# Binding cyclopentanol dehydrogenase: a minibinder and its substitutions

The target is a bacterial cyclopentanol dehydrogenase, possibly just one domain of the enzyme.

Target sequence: MIVQTGSMWAIQAIGATPSAAYSAANAGVHAMVRNLAIELAPYNIRINAVAPAVVETPVYNTFLSDDQVKEVLPTFNAFHPLGRNGQPRDVAEAILFLASEQASWITGTILPVDGGVTAGRQ

The binder has 65 residues, arranged in two helices.

Starting design: SHEQERLIQKAKRYKQMFEDIRDDNVSEYNKATDGGDKLNYFLAAETAADAAALDQSIIDLLEAQ

The two are predicted to dock like this:
């Protein structure tokens, strides 16, 4: 029983910050998850991925000062229909669910955990 | 079995592919000077490293069969 992360940027290209390299890597992960889910099923191994949108992690501090992070991250809240950026716990809870026996009939899925970003466009 | 061994070899090829992607993006990260570029290469490398680790977990599970 295995869970992998992915990204909504590979699912939807919408003038966002992520580059082609990041989008291509995630698209590769999504394709691999779907293919391996079929081949691993006879061995009772489940494989899924989550696809987050903007999640407030320390990764942004690698490239931005604390003041810049405080200025930039809130500008992404409105990107999400639920009106806020994600927190690490939002994604971790989805991963724990997919890894649990409560998800025993779920394999080969890419689960958006994205505050509604991929549900629609206006 | 022969089917298990085929799947193990397939997972090993996926693992190697993602390790190569990781290394390429680490190299690009080190060369980049723009913060946005560095972030994108860092995230691509991290994604590839996670995928390679997933492939190793699959190999381990299959070999334990």

The site is a largely nonpolar helical surface bordered by strands and loops. It runs from target Phe63 and Tyr22, past Val29 and Met32, to Glu39 and Tyr43. All structures and binding effects here are computed, not measured. Each variant is made from the current lead, the best design so far.

## Phe18Arg

Is complex formation predicted to be favoured or disfavoured by Phe18Arg?

Strongly disfavoured. In the binder's first helix, Phe18 lies against target Gly28, Val29 and Met32. With arginine, no reliable binding arrangement emerges, probably because this nonpolar patch offers a buried charge no partner.

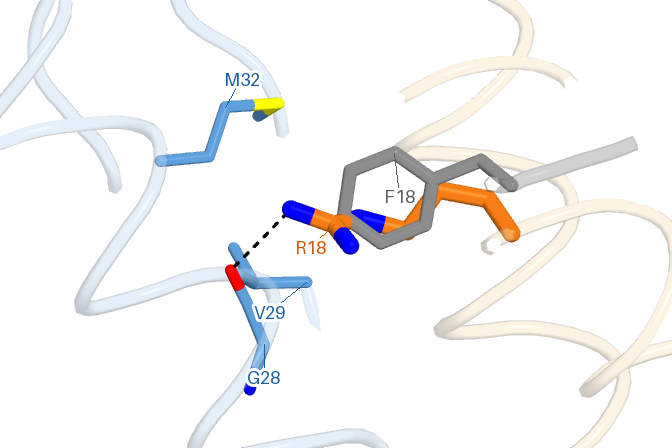
Phe18Arg by target Gly28, Val29 and Met32, with the old side chain gray, the new one orange and target residues blue. In every panel, a dashed line is a polar contact in that particular model; the text counts only contacts that most of the models share.

## Asp55His

Is Asp55His tolerated without loss of predicted affinity?

No, affinity falls. Asp55, in the second helix, only grazes target Met32 and Leu36, and the histidine variant cannot be placed with confidence. A rigid, polar ring may fit poorly beside these greasy side chains.

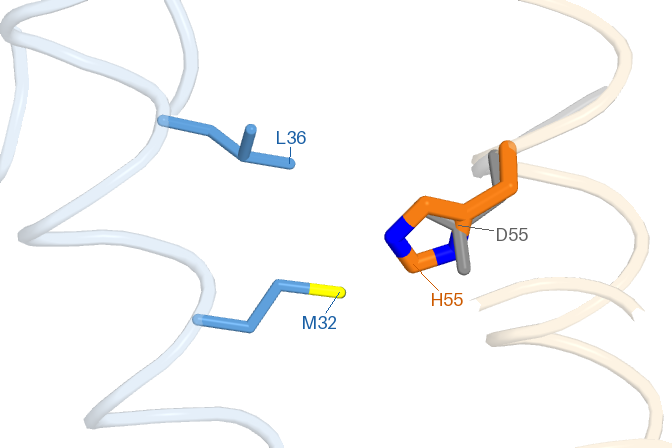
Asp55His, overlaid on the earlier design's pose, with target Met32 and Leu36.

## Tyr29Phe

True or false: relative to the current lead, Tyr29Phe is predicted to favour binding.

False; binding is about the same. Either ring rests against target Phe63, suggesting that the hydroxyl adds little. Binder Leu43 gains contact with target Ala10, but the starting design remains the lead.

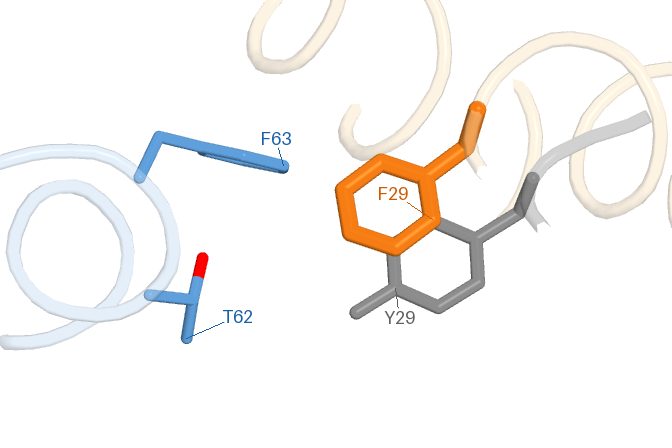
Tyr29Phe beside target Thr62 and Phe63.

## Ile21Met

What does Ile21Met do to the modelled strength of the complex?

It strengthens it. Ile21, in the first helix, has no consistent target contact, whereas methionine reaches target Ala25. Its longer, unbranched side chain plausibly spans a gap that isoleucine cannot. Binder Asp55 also settles against target Met32. This variant becomes the current lead.

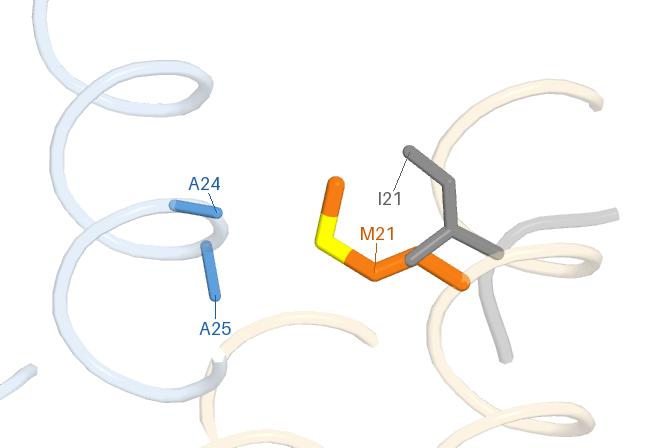
Ile21Met near target Ala24 and Ala25.

## Gln4Lys/Leu7Arg/Lys10Leu/Lys38Leu

Do the predictions favour or disfavour complex formation with Gln4Lys/Leu7Arg/Lys10Leu/Lys38Leu?

They disfavour it heavily. In the lead, binder Gln4 and Leu7 contact target Tyr43, Lys10 bonds to target Asn35 and Glu39, and Lys38 touches target Phe63. The variant has no dependable pose. Replacing a packing leucine with a charge while removing polar bonds could be costly, but no single substitution can be blamed.

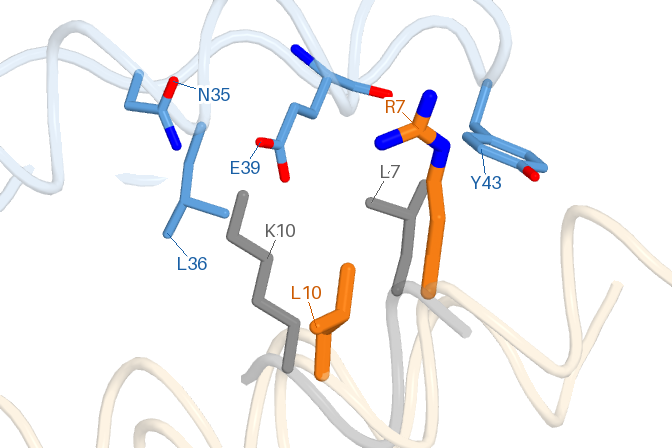
Leu7Arg and Lys10Leu with target Asn35, Leu36, Glu39 and Tyr43.

## Tyr14Met/Asn25Tyr/Ala51Thr

Does predicted affinity survive Tyr14Met/Asn25Tyr/Ala51Thr?

No, much of it is lost. Binder Tyr14 covers target Met32 and Leu36 and hydrogen-bonds to Asn35, a bond methionine cannot readily replace. Binder Asn25 skims target Ala21, and Ala51 skims target Val29 and Met32, so larger residues might crowd them. The combination yields no trustworthy pose to separate these explanations.

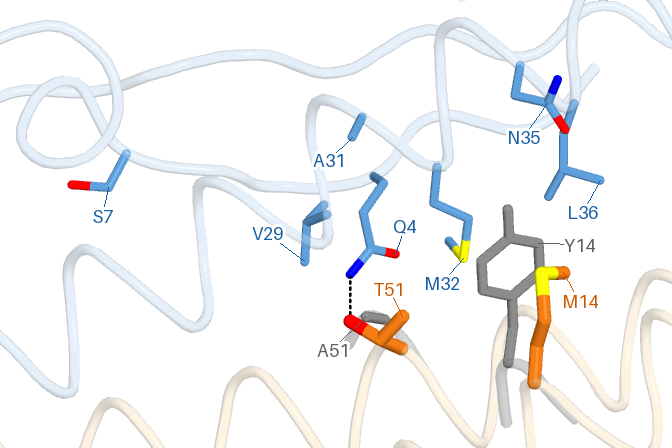
Tyr14Met and Ala51Thr with target residues including Val29, Met32, Asn35 and Leu36.

## Asn40Asp/Leu54Arg/Asp55Leu

True or false: Asn40Asp/Leu54Arg/Asp55Leu is expected to improve binding.

True. In the second helix, Asp40 keeps asparagine's contact with target Ser19 and adds hydrogen bonds to the backbone of target Ala21 and Tyr22. A carboxylate suits the exposed amides near the start of a helix. Arg54 gives up leucine's contact with target Ile47 but touches Thr5 and bonds to the target's Gln4 backbone. Leu55 puts a nonpolar side chain against target Met32.

The credit cannot be divided. Although binder Lys10 and Tyr14 lose their bonds to target Asn35, and Tyr14 leaves Met32, all three substitutions carry forward.

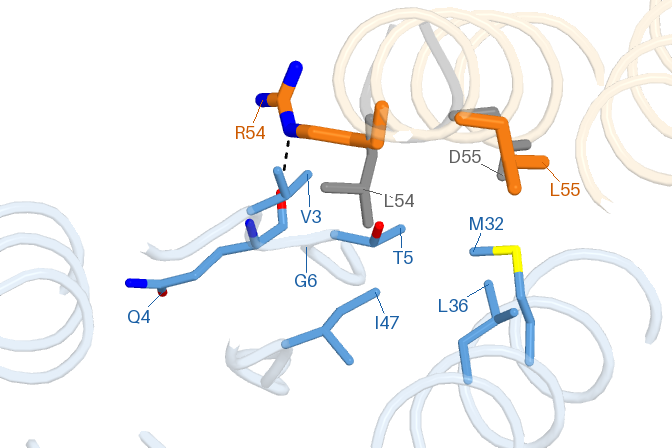
Leu54Arg and Asp55Leu with target residues including Gln4, Thr5, Met32 and Ile47.

## Gly36Ala

How does Gly36Ala affect the computed strength of the complex?

Not notably. Binder Gly36 brushes target Thr17, and alanine makes no lasting contact, so this position appears peripheral. The lead keeps glycine.

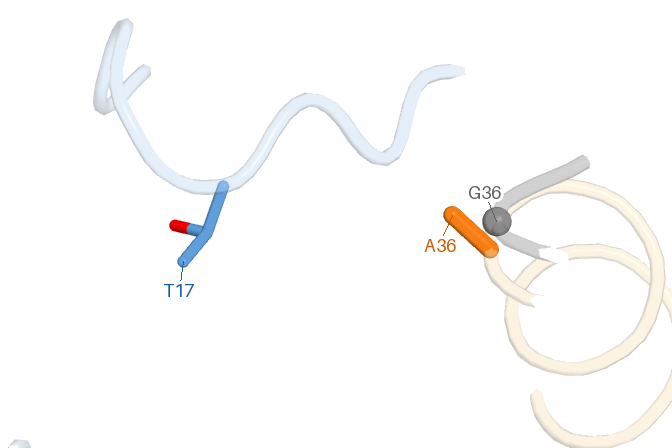
Gly36Ala near target Thr17.

## Phe18Met/Leu39Gly/Asp40His/Ala44Gly

Is the modelled complex favoured or disfavoured by Phe18Met/Leu39Gly/Asp40His/Ala44Gly?

Strongly disfavoured. Met18 retains target Gly28 but loses Val29 and Met32. Gly39 hardly reaches target Phe63, and Gly44 loses the contact with target Ala21. His40 bonds to the backbone of target Thr17 instead of Ala21 and Tyr22. Small gains along the first helix apparently cannot offset the thinner packing, and the glycines may also loosen the second helix.

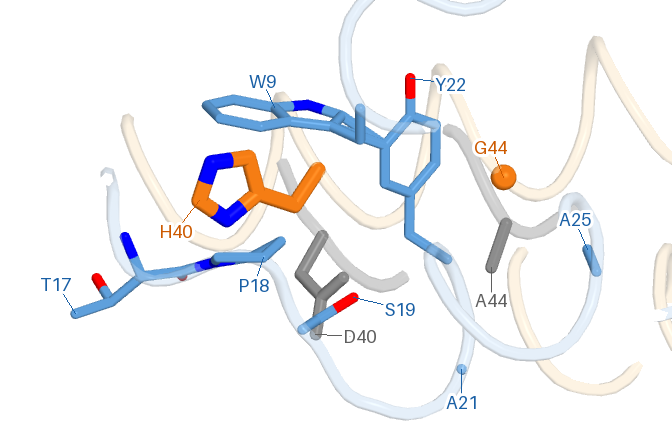
Asp40His and Ala44Gly with target residues including Thr17, Pro18, Ala21 and Tyr22.

## Phe18Met/Ala51Val/Ser57Gly

Is Phe18Met/Ala51Val/Ser57Gly tolerated without a drop in computed affinity?

No, the drop is large. Val51 sits more closely against target Val29 and Met32, but Met18 loses all the steady contacts phenylalanine made. Gly57 gives up a faint touch on target Val3, and binder Thr47 leaves target Asn26. Losing the ring is a likely cause, since every replacement of Phe18 so far fares badly, though methionine is not tested alone.

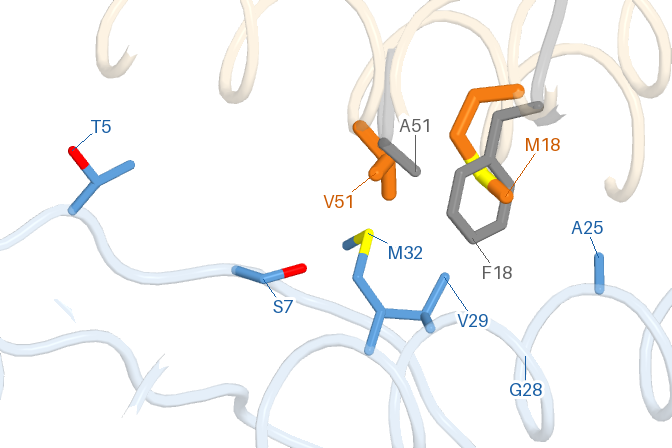
Phe18Met and Ala51Val with target residues including Gly28, Val29 and Met32.

## Leu7Met/Phe42Leu/Leu61Phe/Gln65Ile

True or false: the predictions favour Leu7Met/Phe42Leu/Leu61Phe/Gln65Ile over the current lead.

False; predicted binding weakens. Met7 adds contact with target Leu40, but binder Leu62 loses it. Leu42 keeps target Thr62 while losing Val59 and Phe63, Phe61 keeps target Ile45 while losing Met1, and the terminal Ile65 draws back from target Tyr43. These scattered packing losses may add up.

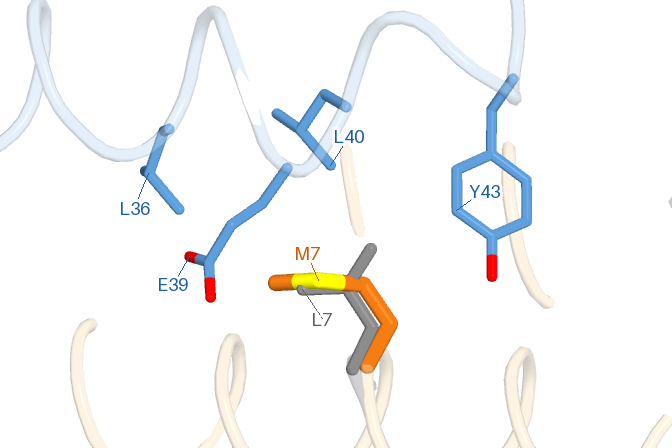
Leu7Met with target Leu36, Glu39, Leu40 and Tyr43.

## Gln4Met/Asp40Gln/Leu43Trp/Ala44Trp

What does Gln4Met/Asp40Gln/Leu43Trp/Ala44Trp do to the predicted strength of the complex?

It weakens it greatly. Met4 still touches target Tyr43 but lacks the backbone hydrogen bond, and Gln40 keeps none of aspartate's contacts. Trp43 moves from target Tyr22 to Ile11, Gln12 and Val59, and Trp44 from target Ala21 to Ser23. Binder Tyr41, Thr47 and Leu61 also lose contacts, suggesting that the bulky rings push the second helix out of place.

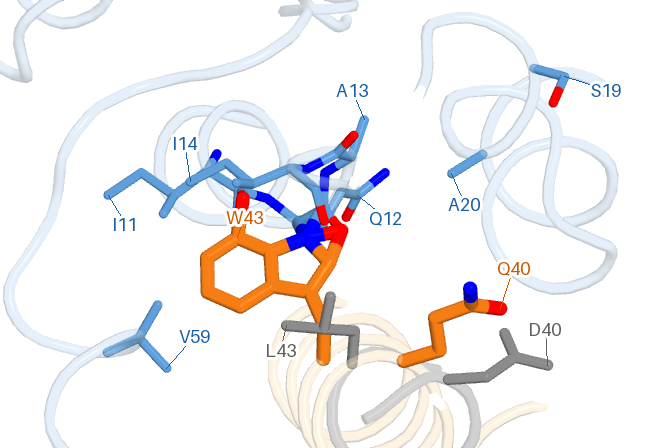
Leu43Trp and Asp40Gln with target residues including Ile11, Gln12, Ser19 and Val59.

## Leu43Lys/Thr47Trp/Gln65Phe

Is complex formation expected to be helped or hindered by Leu43Lys/Thr47Trp/Gln65Phe?

Severely hindered. In the lead, binder Leu43 meets target Tyr22, Thr47 meets target Ala25 and Asn26, and Gln65 meets target Tyr43. The variant finds no convincing pose. A charge at a nonpolar contact and a large ring in threonine's space are both plausible causes.

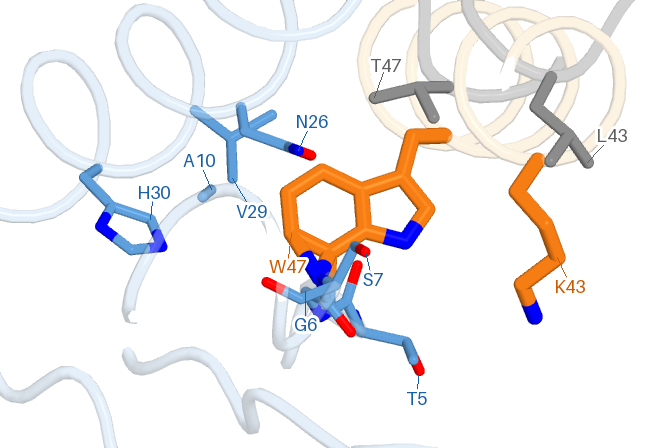
Thr47Trp and Leu43Lys with target residues including Ala10, Asn26, Val29 and His30.

## Gln4Arg/Phe42Tyr/Asp50Glu/Leu61Gln

Is Gln4Arg/Phe42Tyr/Asp50Glu/Leu61Gln tolerated without loss of modelled affinity?

Yes, and affinity even improves. Arg4 preserves the packing and backbone hydrogen bond with target Tyr43. Tyr42 withdraws from target Thr62 and Phe63 and only brushes Val59. Glu50 just reaches target Val3 and Gln4, and Gln61 keeps target Ile45 but loses Met1.

These contacts do not explain the gain. It may arise nearby, where binder Leu7 meets target Leu40, and binder Lys10 touches target Leu36 and regains its bond to Asn35. This variant is the new lead.

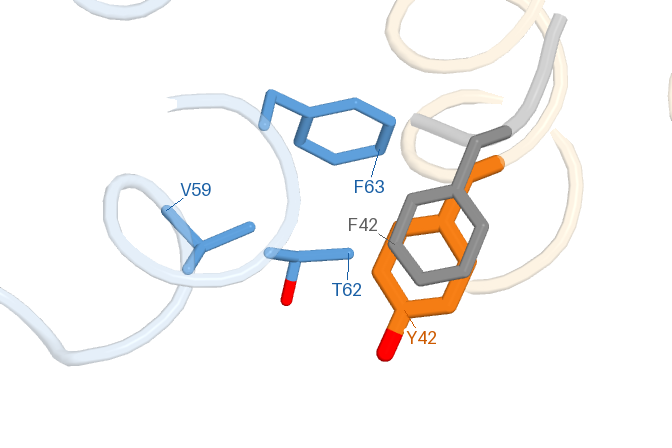
Phe42Tyr with target Val59, Thr62 and Phe63.

## Asn30Lys

True or false: Asn30Lys would favour binding in the predictions.

False; binding is essentially unaffected. Neither side chain at this first-helix position engages the target. Binder Gln61 loses contact with target Ile45 at no evident cost, and the lead stays as it is.

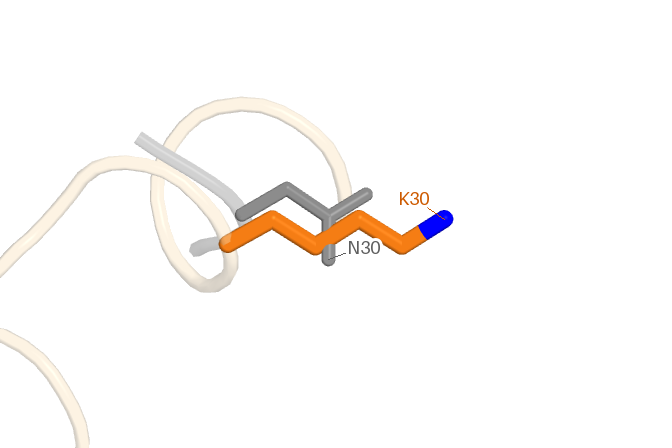
Asn30Lys, with no target residue close enough to draw.

## Ile58Arg

What happens to the modelled strength of the complex with Ile58Arg?

It falls sharply. Binder Ile58 nestles against target Met1 and Leu40, whereas arginine holds no stable contact. The binder shifts, pulling its Arg4 from target Tyr43 and its Leu39 from target Ile11 and Ile14. A long, charged side chain seems unable to fit this nonpolar spot, with effects across the interface.

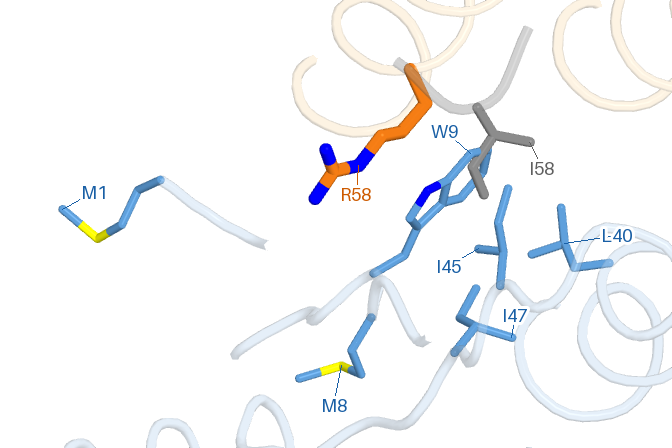
Ile58Arg with target residues including Met1, Leu40, Ile45 and Ile47.

## Lys10Ile/Met21Gln/Arg54Ile

Does Lys10Ile/Met21Gln/Arg54Ile favour or disfavour the predicted complex?

It disfavours it. Ile10 loses lysine's hydrogen bond to target Asn35 and salt bridge to Glu39, and only skims Leu36. Gln21 still reaches target Ala25, though with a more polar side chain. Ile54 touches target Met1 and Val3, as arginine does in the current lead. Positions 10 and 21 are the likelier causes, but neither is isolated.

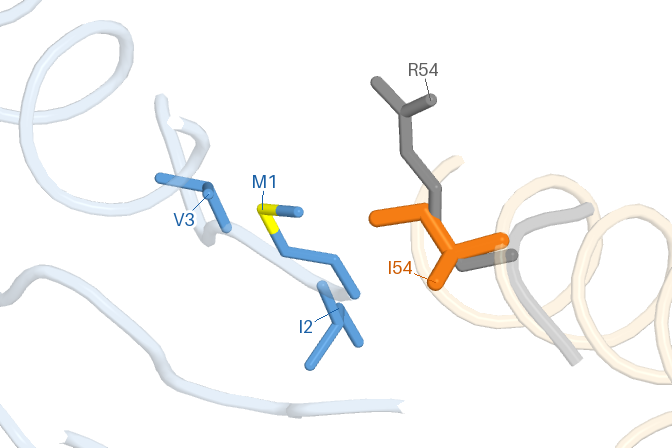
Arg54Ile with target Met1, Ile2 and Val3.

## Glu46Gln/Glu50Ser/Leu55Ala/Gln61Leu

Is predicted affinity preserved with Glu46Gln/Glu50Ser/Leu55Ala/Gln61Leu?

No, it declines. Binder position 46 stays clear of the target, Ser50 gains a hydrogen bond to target Gln4, and Leu61 adds contact with target Ile2. However, Ala55 no longer reaches target Met32, binder Lys10 leaves target Asn35 and Leu36, and binder Leu39 leaves target Ile11. These losses may outweigh the new contacts.

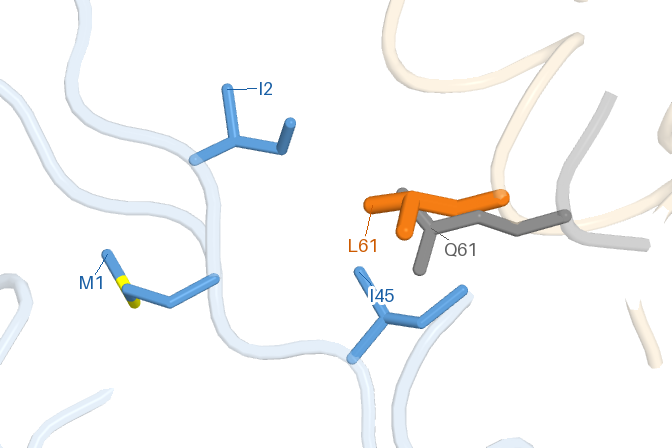
Gln61Leu with target Met1, Ile2 and Ile45.

## Glu3Met/Lys10Glu/Tyr41Arg/Arg54Ile

True or false: Glu3Met/Lys10Glu/Tyr41Arg/Arg54Ile is predicted to bind better than the current lead.

False; it binds about equally. Glu10 keeps the hydrogen bond to target Asn35 but puts a like charge beside target Glu39. Met3 still grazes target Tyr43, Arg41 still contacts target Ala21, and Ile54 moves to target Ile2. Either the salt bridge matters little or gains elsewhere compensate, such as binder Lys38 meeting target Phe63. The lead is unchanged.

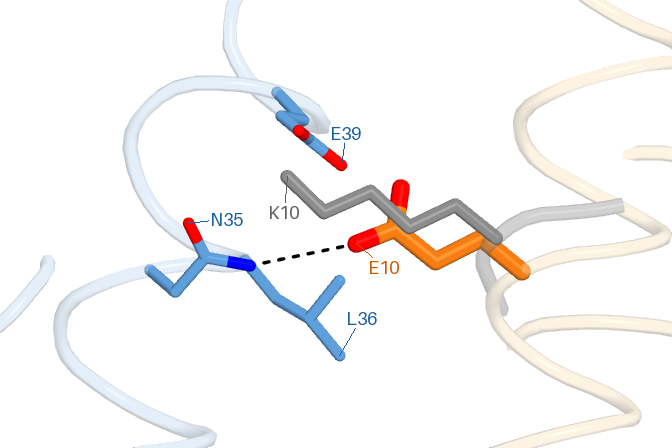
Lys10Glu with target Asn35, Leu36 and Glu39.

## The best design

The best design carries Gln4Arg/Ile21Met/Asn40Asp/Phe42Tyr/Asp50Glu/Leu54Arg/Asp55Leu/Leu61Gln. It is predicted to bind far better than the starting design, with a confidently modelled interface.

Final sequence: SHERERLIQKAKRYKQMFEDMRDDNVSEYNKATDGGDKLDYYLAAETAAEAAARLQSIIDQLEAQ

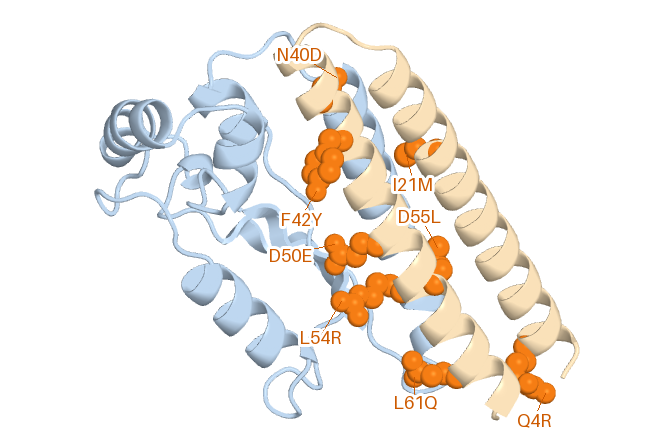
The final complex, with the target pale blue, the binder pale orange and side chains that differ from the start as orange spheres.

## What this target wants from a binder

The predictions favour a well-fitted nonpolar core. The clearest evidence supports an aromatic Phe18 over target Gly28, Val29 and Met32, a hydrophobic Ile58 against target Met1 and Leu40, and a long Met21 reaching target Ala25. Grouped substitutions also point to leucines at binder positions 7, 39, 43 and 55, and to compact residues at 44 and 47.

Around that core, they favour hydrogen bonds: binder Asp40 to the backbone of target Ala21 and Tyr22, binder position 4 to target Tyr43, and binder Tyr14 and a polar residue at 10 to target Asn35. The salt bridge to target Glu39 appears negotiable, and binder positions 29, 30 and 36 accept the changes tried.

The predictions argue against arginine at binder positions 18 or 58, histidine at 55 and, less certainly, tryptophans or glycines along the second helix's contact face.